# Fitting a minibinder to a Listeria regulatory protein

This site asks a binder to satisfy exposed backbone and charged side chains while also covering greasy patches, across both loops and helices. It belongs to a DeoR/PRD/PTS regulatory domain-containing protein from Listeria seeligeri.

Target sequence, possibly a single domain: MLGAIIQEQTDFNGGFLADFFGADFFARSKLTSKSAILEEMVNSLRAQDIVGADFLSSVLERERLGSTVLGTGIAIPHPLGLMAKDTKIVIRILDKPIKWGQKQTIQVIFLLCISKNDYEEAINIYELLVGLVREEYLEKLANLAGFKEFIRLAEEVLKKK

Starting design, a 63-residue helical minibinder: MTIEEKYEEINTEEGYQKILSFVEEVMKEKGASEEEIRKAKAELFVELMSDPEKFLAYAELVK

Every structure and binding outcome here was predicted, and nothing was measured. Each variant was built on and compared with the current lead, initially the starting design.

## Val46 to Ala, Ser50 to His

The binder's Val46 rested on target Leu82, and its Ser50 hydrogen-bonded to the backbone of target Gly81. Swapping both ranked far worse. No reliable complex emerged; lost packing or crowding of the loop could have been responsible.

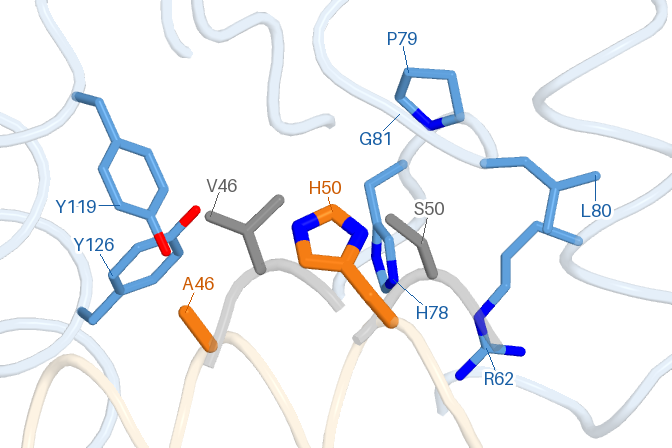
Val46 to Ala and Ser50 to His near target His78 and Gly81, with old side chains gray, new ones orange and target residues blue. Each close-up shows one of several predicted models, with close polar atoms joined by dashes; the text goes by what most predictions agree on, which may be fewer bonds.

## Glu13 to Lys, Met49 to Ala

Glu13 contacted target Tyr126 and Val130 and formed a salt bridge with target Arg134. Met49 touched target His78, while its backbone bonded to that residue and target Arg62. Computed binding went down sharply, leaving no dependable pose. Charge reversal near Arg134 was a plausible cause, though neither swap was isolated.

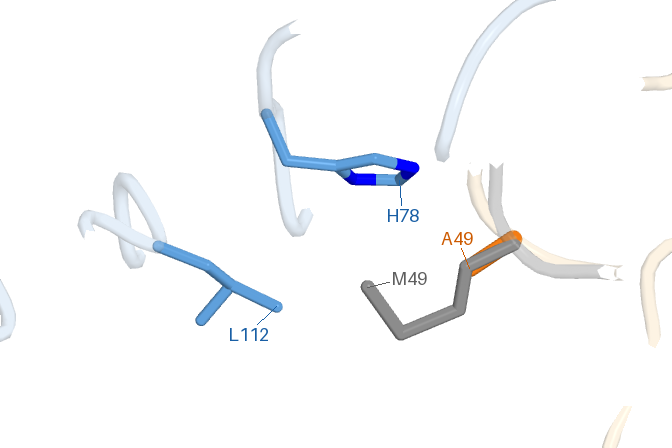
Met49 to Ala beside target His78 and Leu112.

## Phe45 to Arg, Ser50 to Lys

Phe45 lay against target Ala122, Ile123 and Tyr126, while Ser50 held target Gly81. This variant ranked far worse and could not be placed confidently. Long, charged side chains probably suited the nonpolar patch or the loop poorly.

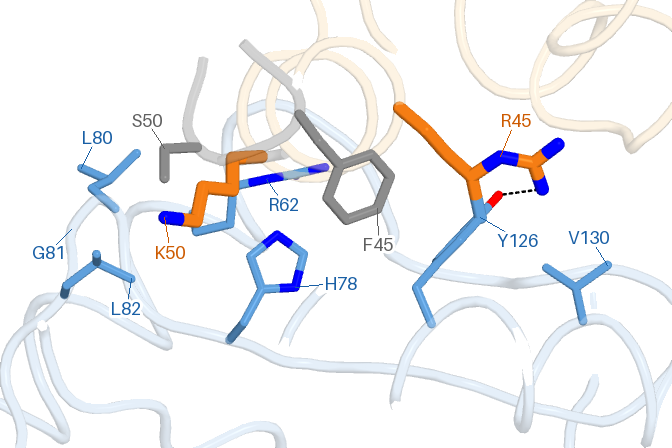
Phe45 to Arg and Ser50 to Lys near target Tyr126 and Gly81.

## Glu8 to Gln, Glu13 to Ala

Glu8 hydrogen-bonded to target Ser67 and the backbone of target Gln102; Glu13 paired with target Arg134. Neutralizing both was expected to reduce affinity greatly. Gln8 bonded only to Ser67's backbone, and Ala13 lacked the salt bridge. Either loss may have mattered.

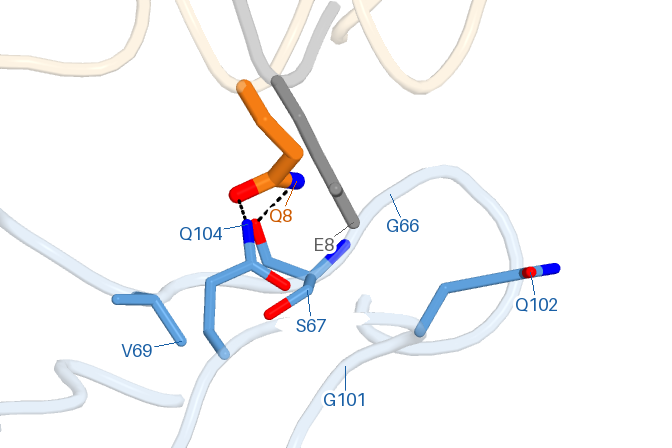
Glu8 to Gln near target Ser67 and Gln102.

## Glu4 to Val, Tyr7 to Phe

Glu4 grazed the target around Leu65, while Tyr7 bonded to target Arg62 and covered target Gly66. The ranking stayed about the same, so the current lead remained. Val4 was still peripheral, and Phe7 lay against Arg62 and Gly66, perhaps offsetting the missing hydroxyl.

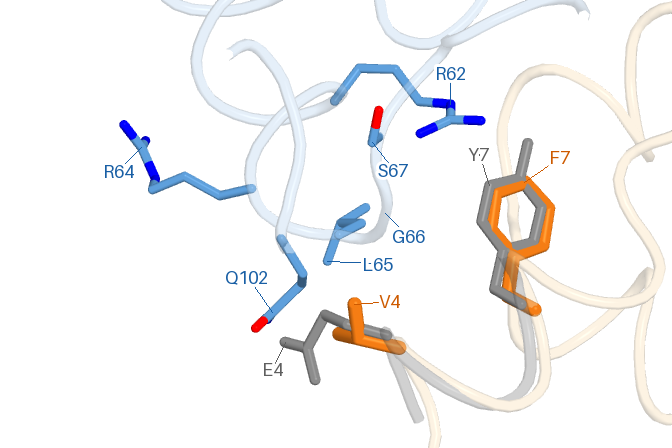
Glu4 to Val and Tyr7 to Phe near target Arg62, Leu65 and Gly66.

## Leu20 to His, Glu43 to Arg

Leu20 just reached target Ile123, and Glu43 leaned on target Tyr119. Together, the swaps ranked far worse. Without a trustworthy pose, there were no contacts to explain why.

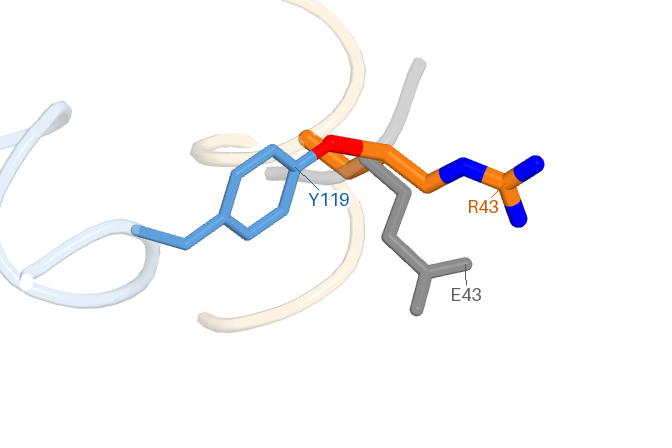
Glu43 to Arg beside target Tyr119.

## Ala42 to Ser

Ala42 sat against target Tyr119 and Glu120. With a hydroxyl added, computed binding went down. Ser42 gained hydrogen bonds to the nearby target backbone, but the binder's Glu8 and Glu13 lost hydrogen bonds elsewhere. The local gain may have shifted the binder at their expense.

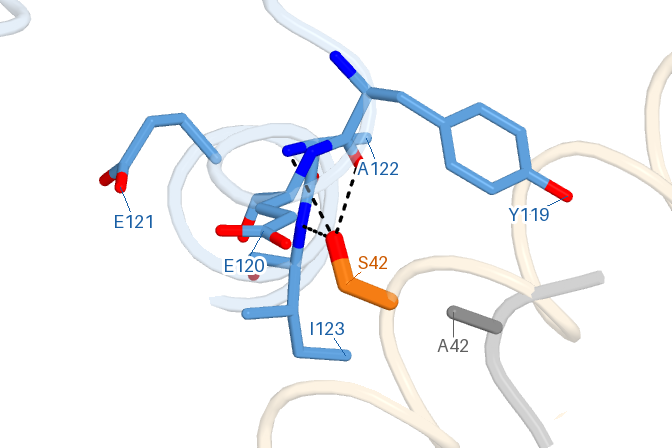
Ala42 to Ser alongside target Tyr119 through Ile123.

## Ser50 to Asn

Ser50's bond to the backbone of target Gly81 lay toward the end of the binder's third helix. Asparagine there ranked worse. It only brushed the loop and lost that bond, suggesting that polarity was insufficient without serine's short reach.

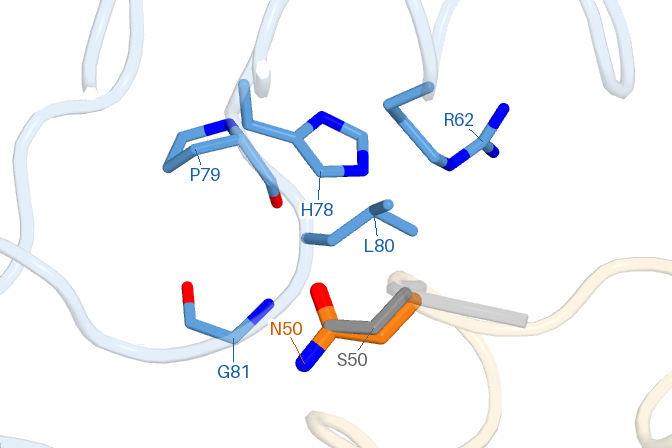
Ser50 to Asn beside target His78 through Gly81.

## Thr12 to Leu, Met49 to Ser

Thr12 scarcely met target Tyr126, while Met49 engaged target Arg62 and His78. This pair ranked better and became the current lead.

Ser49 preserved the backbone bonds, which evidently did not need methionine, and Leu12 lightly touched target Val69 and Tyr126. The binder's Glu4 gained packing against target Leu65, and its Glu8 engaged target Ser67 more fully. Better seating of the first helix may explain the gain, though neither swap could be credited alone.

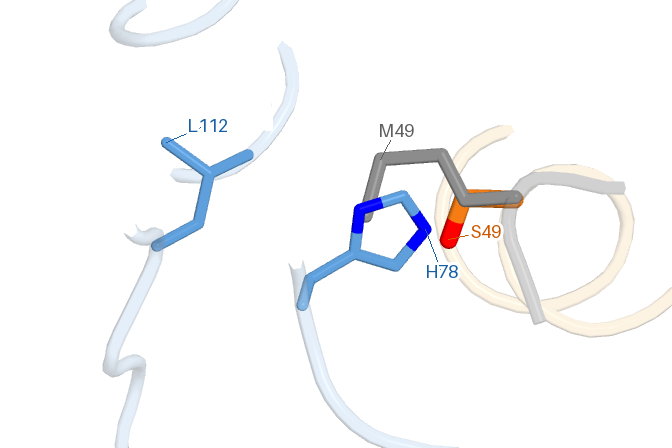
Met49 to Ser near target His78 and Leu112.

## Ala42 to Arg

Ala42 still presented a methyl group to target Tyr119 and Glu120. Arginine was expected to reduce affinity severely. No convincing pose formed, probably because it was too bulky so close to the target helix, despite the nearby negative charge.

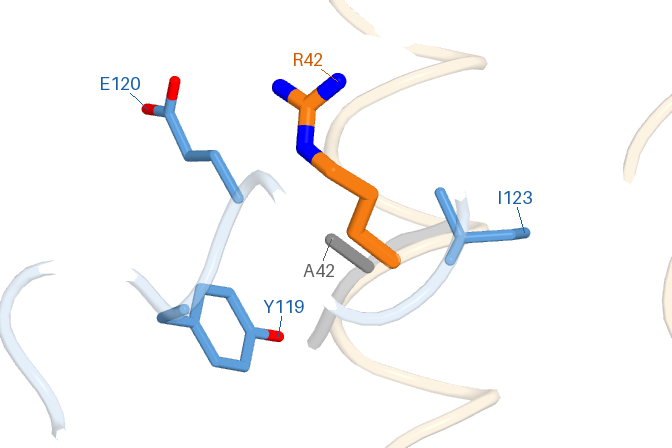
Ala42 to Arg near target Tyr119, Glu120 and Ile123.

## Tyr16 to Asn, Lys41 to Asp

Tyr16 pressed against target Tyr126, and Lys41 skimmed target Ile123. The variant ranked worse. Asp41 remained marginal, while Asn16 traded ring packing for a hydrogen bond to Tyr126, possibly a poor exchange for buried aromatic surface.

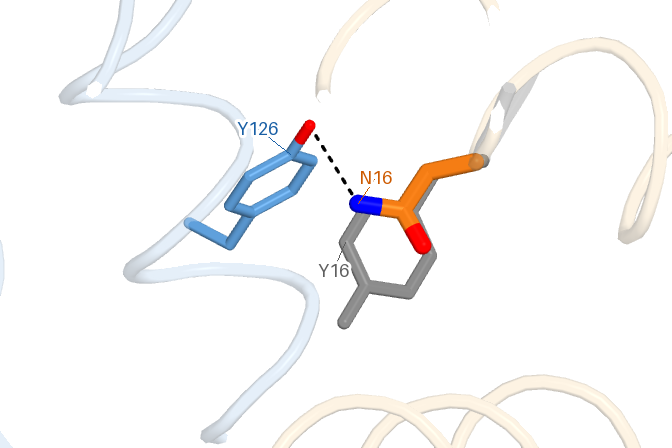
Tyr16 to Asn beside target Tyr126.

## Glu43 to Thr

Glu43 lay along target Tyr119. Computed binding hardly changed with threonine, and the swap was not kept. Thr43 made only glancing contact, suggesting that this packing contributed little.

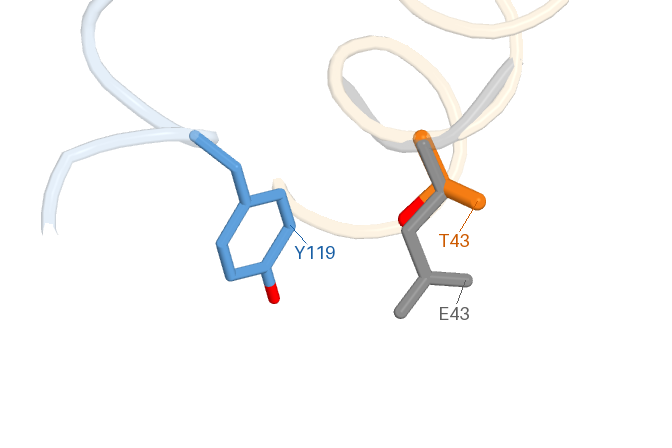
Glu43 to Thr beside target Tyr119.

## Glu8 to Gln, Phe45 to Val

In the current lead, Glu8 bonded to target Ser67, Gln102 and Gln104, and Phe45 spanned target Ala122, Ile123 and Tyr126. The double swap ranked far worse. Gln8 merely rested on target Gly101, and Val45 reached only Tyr126. Both polar and hydrophobic anchoring appeared weakened, in unknown proportions.

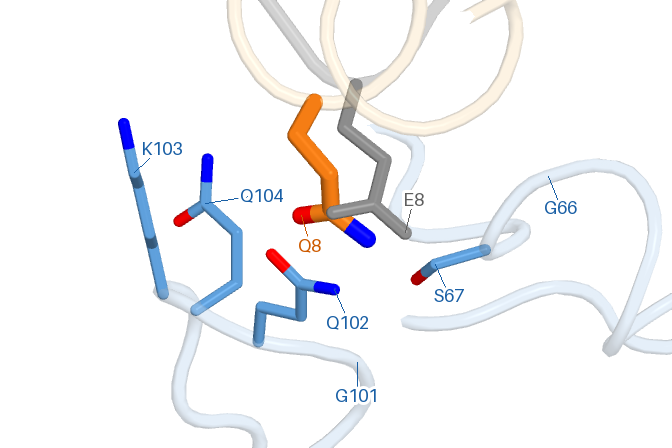
Glu8 to Gln among target Ser67, Gly101, Gln102 and Gln104.

## Glu4 to Lys

Glu4 touched target Leu65 and hydrogen-bonded to target Gln102. With lysine, computed binding went up, and the swap was carried forward.

Lys4 kept only the Leu65 contact, but the binder's Leu12 now met target Leu70, and its Glu13 formed a backbone-to-backbone bond with that residue. Lysine gained no salt bridge, so the benefit was probably indirect.

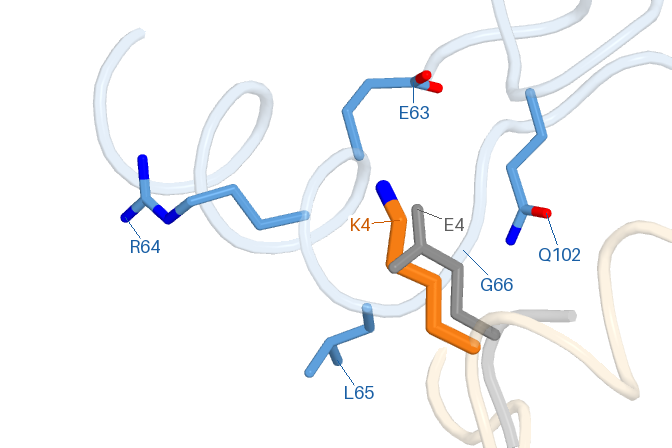
Glu4 to Lys near target Glu63, Leu65 and Gln102.

## Tyr7 to His, Leu12 to Val

Tyr7 engaged target Arg62 and Gly66, while Leu12 nestled against target Thr68 and Leu70. These swaps were expected to reduce affinity greatly, and the binder's placement became uncertain. The smaller side chains may have covered this loop inadequately.

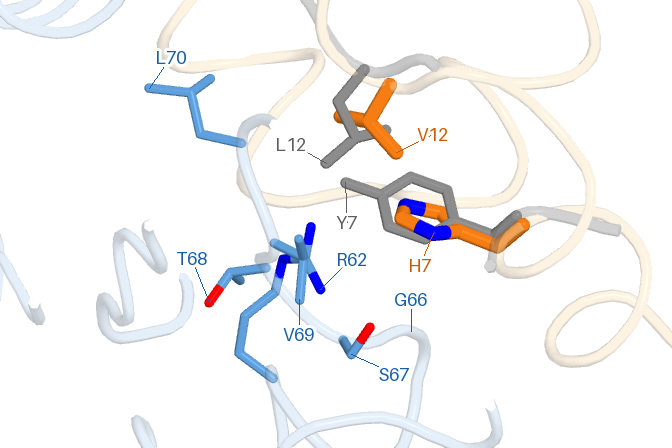
Tyr7 to His and Leu12 to Val near target Arg62 and Gly66 through Leu70.

## Ser49 to Ile

Ser49 touched target His78 and made backbone bonds to it and target Arg62. Isoleucine ranked far worse. The His78 contacts survived, but both Ile49 and the binder's Tyr7 lost their bonds to Arg62. Since methionine had allowed these bonds, branching near the backbone was a likelier problem than size alone.

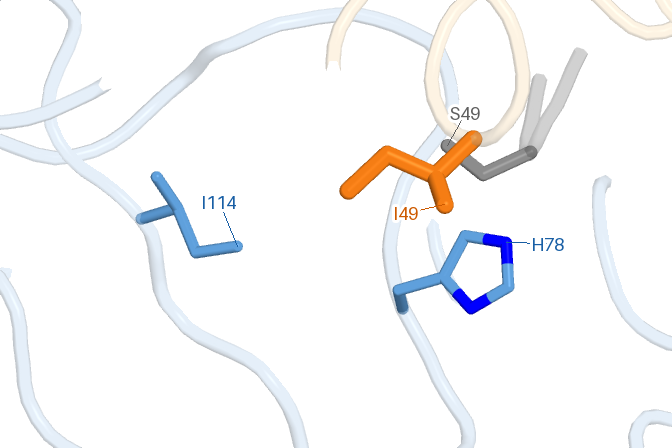
Ser49 to Ile beside target His78 and Ile114.

## Leu20 to Phe, Ala42 to Ser

Leu20 now rested on target Ile123, and Ala42 on target Tyr119 and Glu120. The combination was expected to enhance affinity and became the current lead.

Phe20 reached target Ile123 and Tyr126, while Ser42 bonded to the backbone of target Glu120 and Ile123. The binder's Lys39 gained a salt bridge to Glu120, and its Phe45 met target Leu112. Ser42 had ranked worse alone, so Phe20 or the intervening swaps may have accommodated it or outweighed its cost.

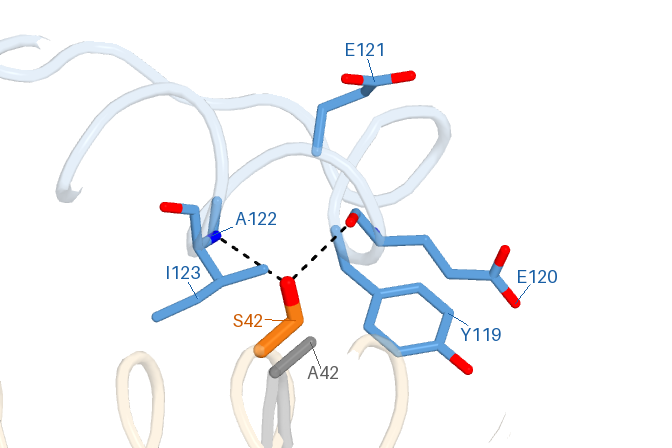
Ala42 to Ser near target Glu120 and Ile123.

## What this target wants from a binder

That variant was the best overall and ranked far better than the start, with a confidently predicted interface. It carried Glu4 to Lys, Thr12 to Leu, Leu20 to Phe, Ala42 to Ser and Met49 to Ser.

Final sequence: MTIKEKYEEINLEEGYQKIFSFVEEVMKEKGASEEEIRKAKSELFVELSSDPEKFLAYAELVK

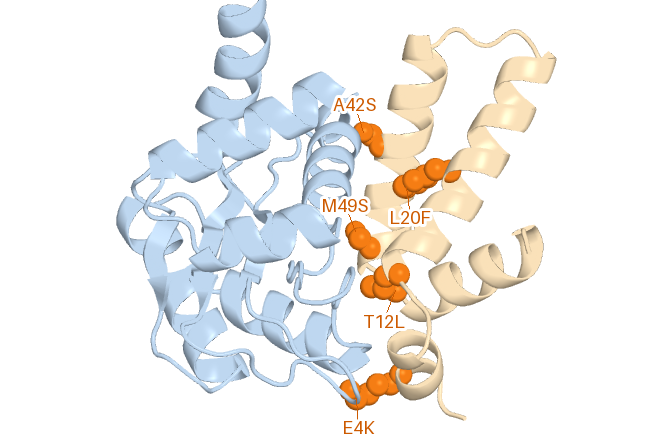
The final complex, with the target pale blue, the binder pale orange and side chains changed from the start as orange spheres.

The predictions favored aromatic side chains at binder positions 16, 20 and 45, covering the target surface around Ile123 and Tyr126. Along target Leu65 through Leu70, they favored lysine at binder position 4, tyrosine or possibly phenylalanine at 7, glutamate at 8 and 13, and leucine at 12. Except for Lys4, these preferences came from paired swaps and were less certain.

Where the binder approached target backbone closely, small residues were preferred: serine at 49 and 50, and alanine or serine at 42, depending on context. Binder Val46 stayed against target Leu82, while binder position 43 tolerated threonine.

The clearest things to avoid were arginine at binder position 42, isoleucine at 49 and asparagine at 50. Paired swaps also argued against removing the binder's Tyr16 or Phe45 rings, or its Glu8 and Glu13 charges. Overall, the predictions favored new contacts that left the rest of the interface well seated.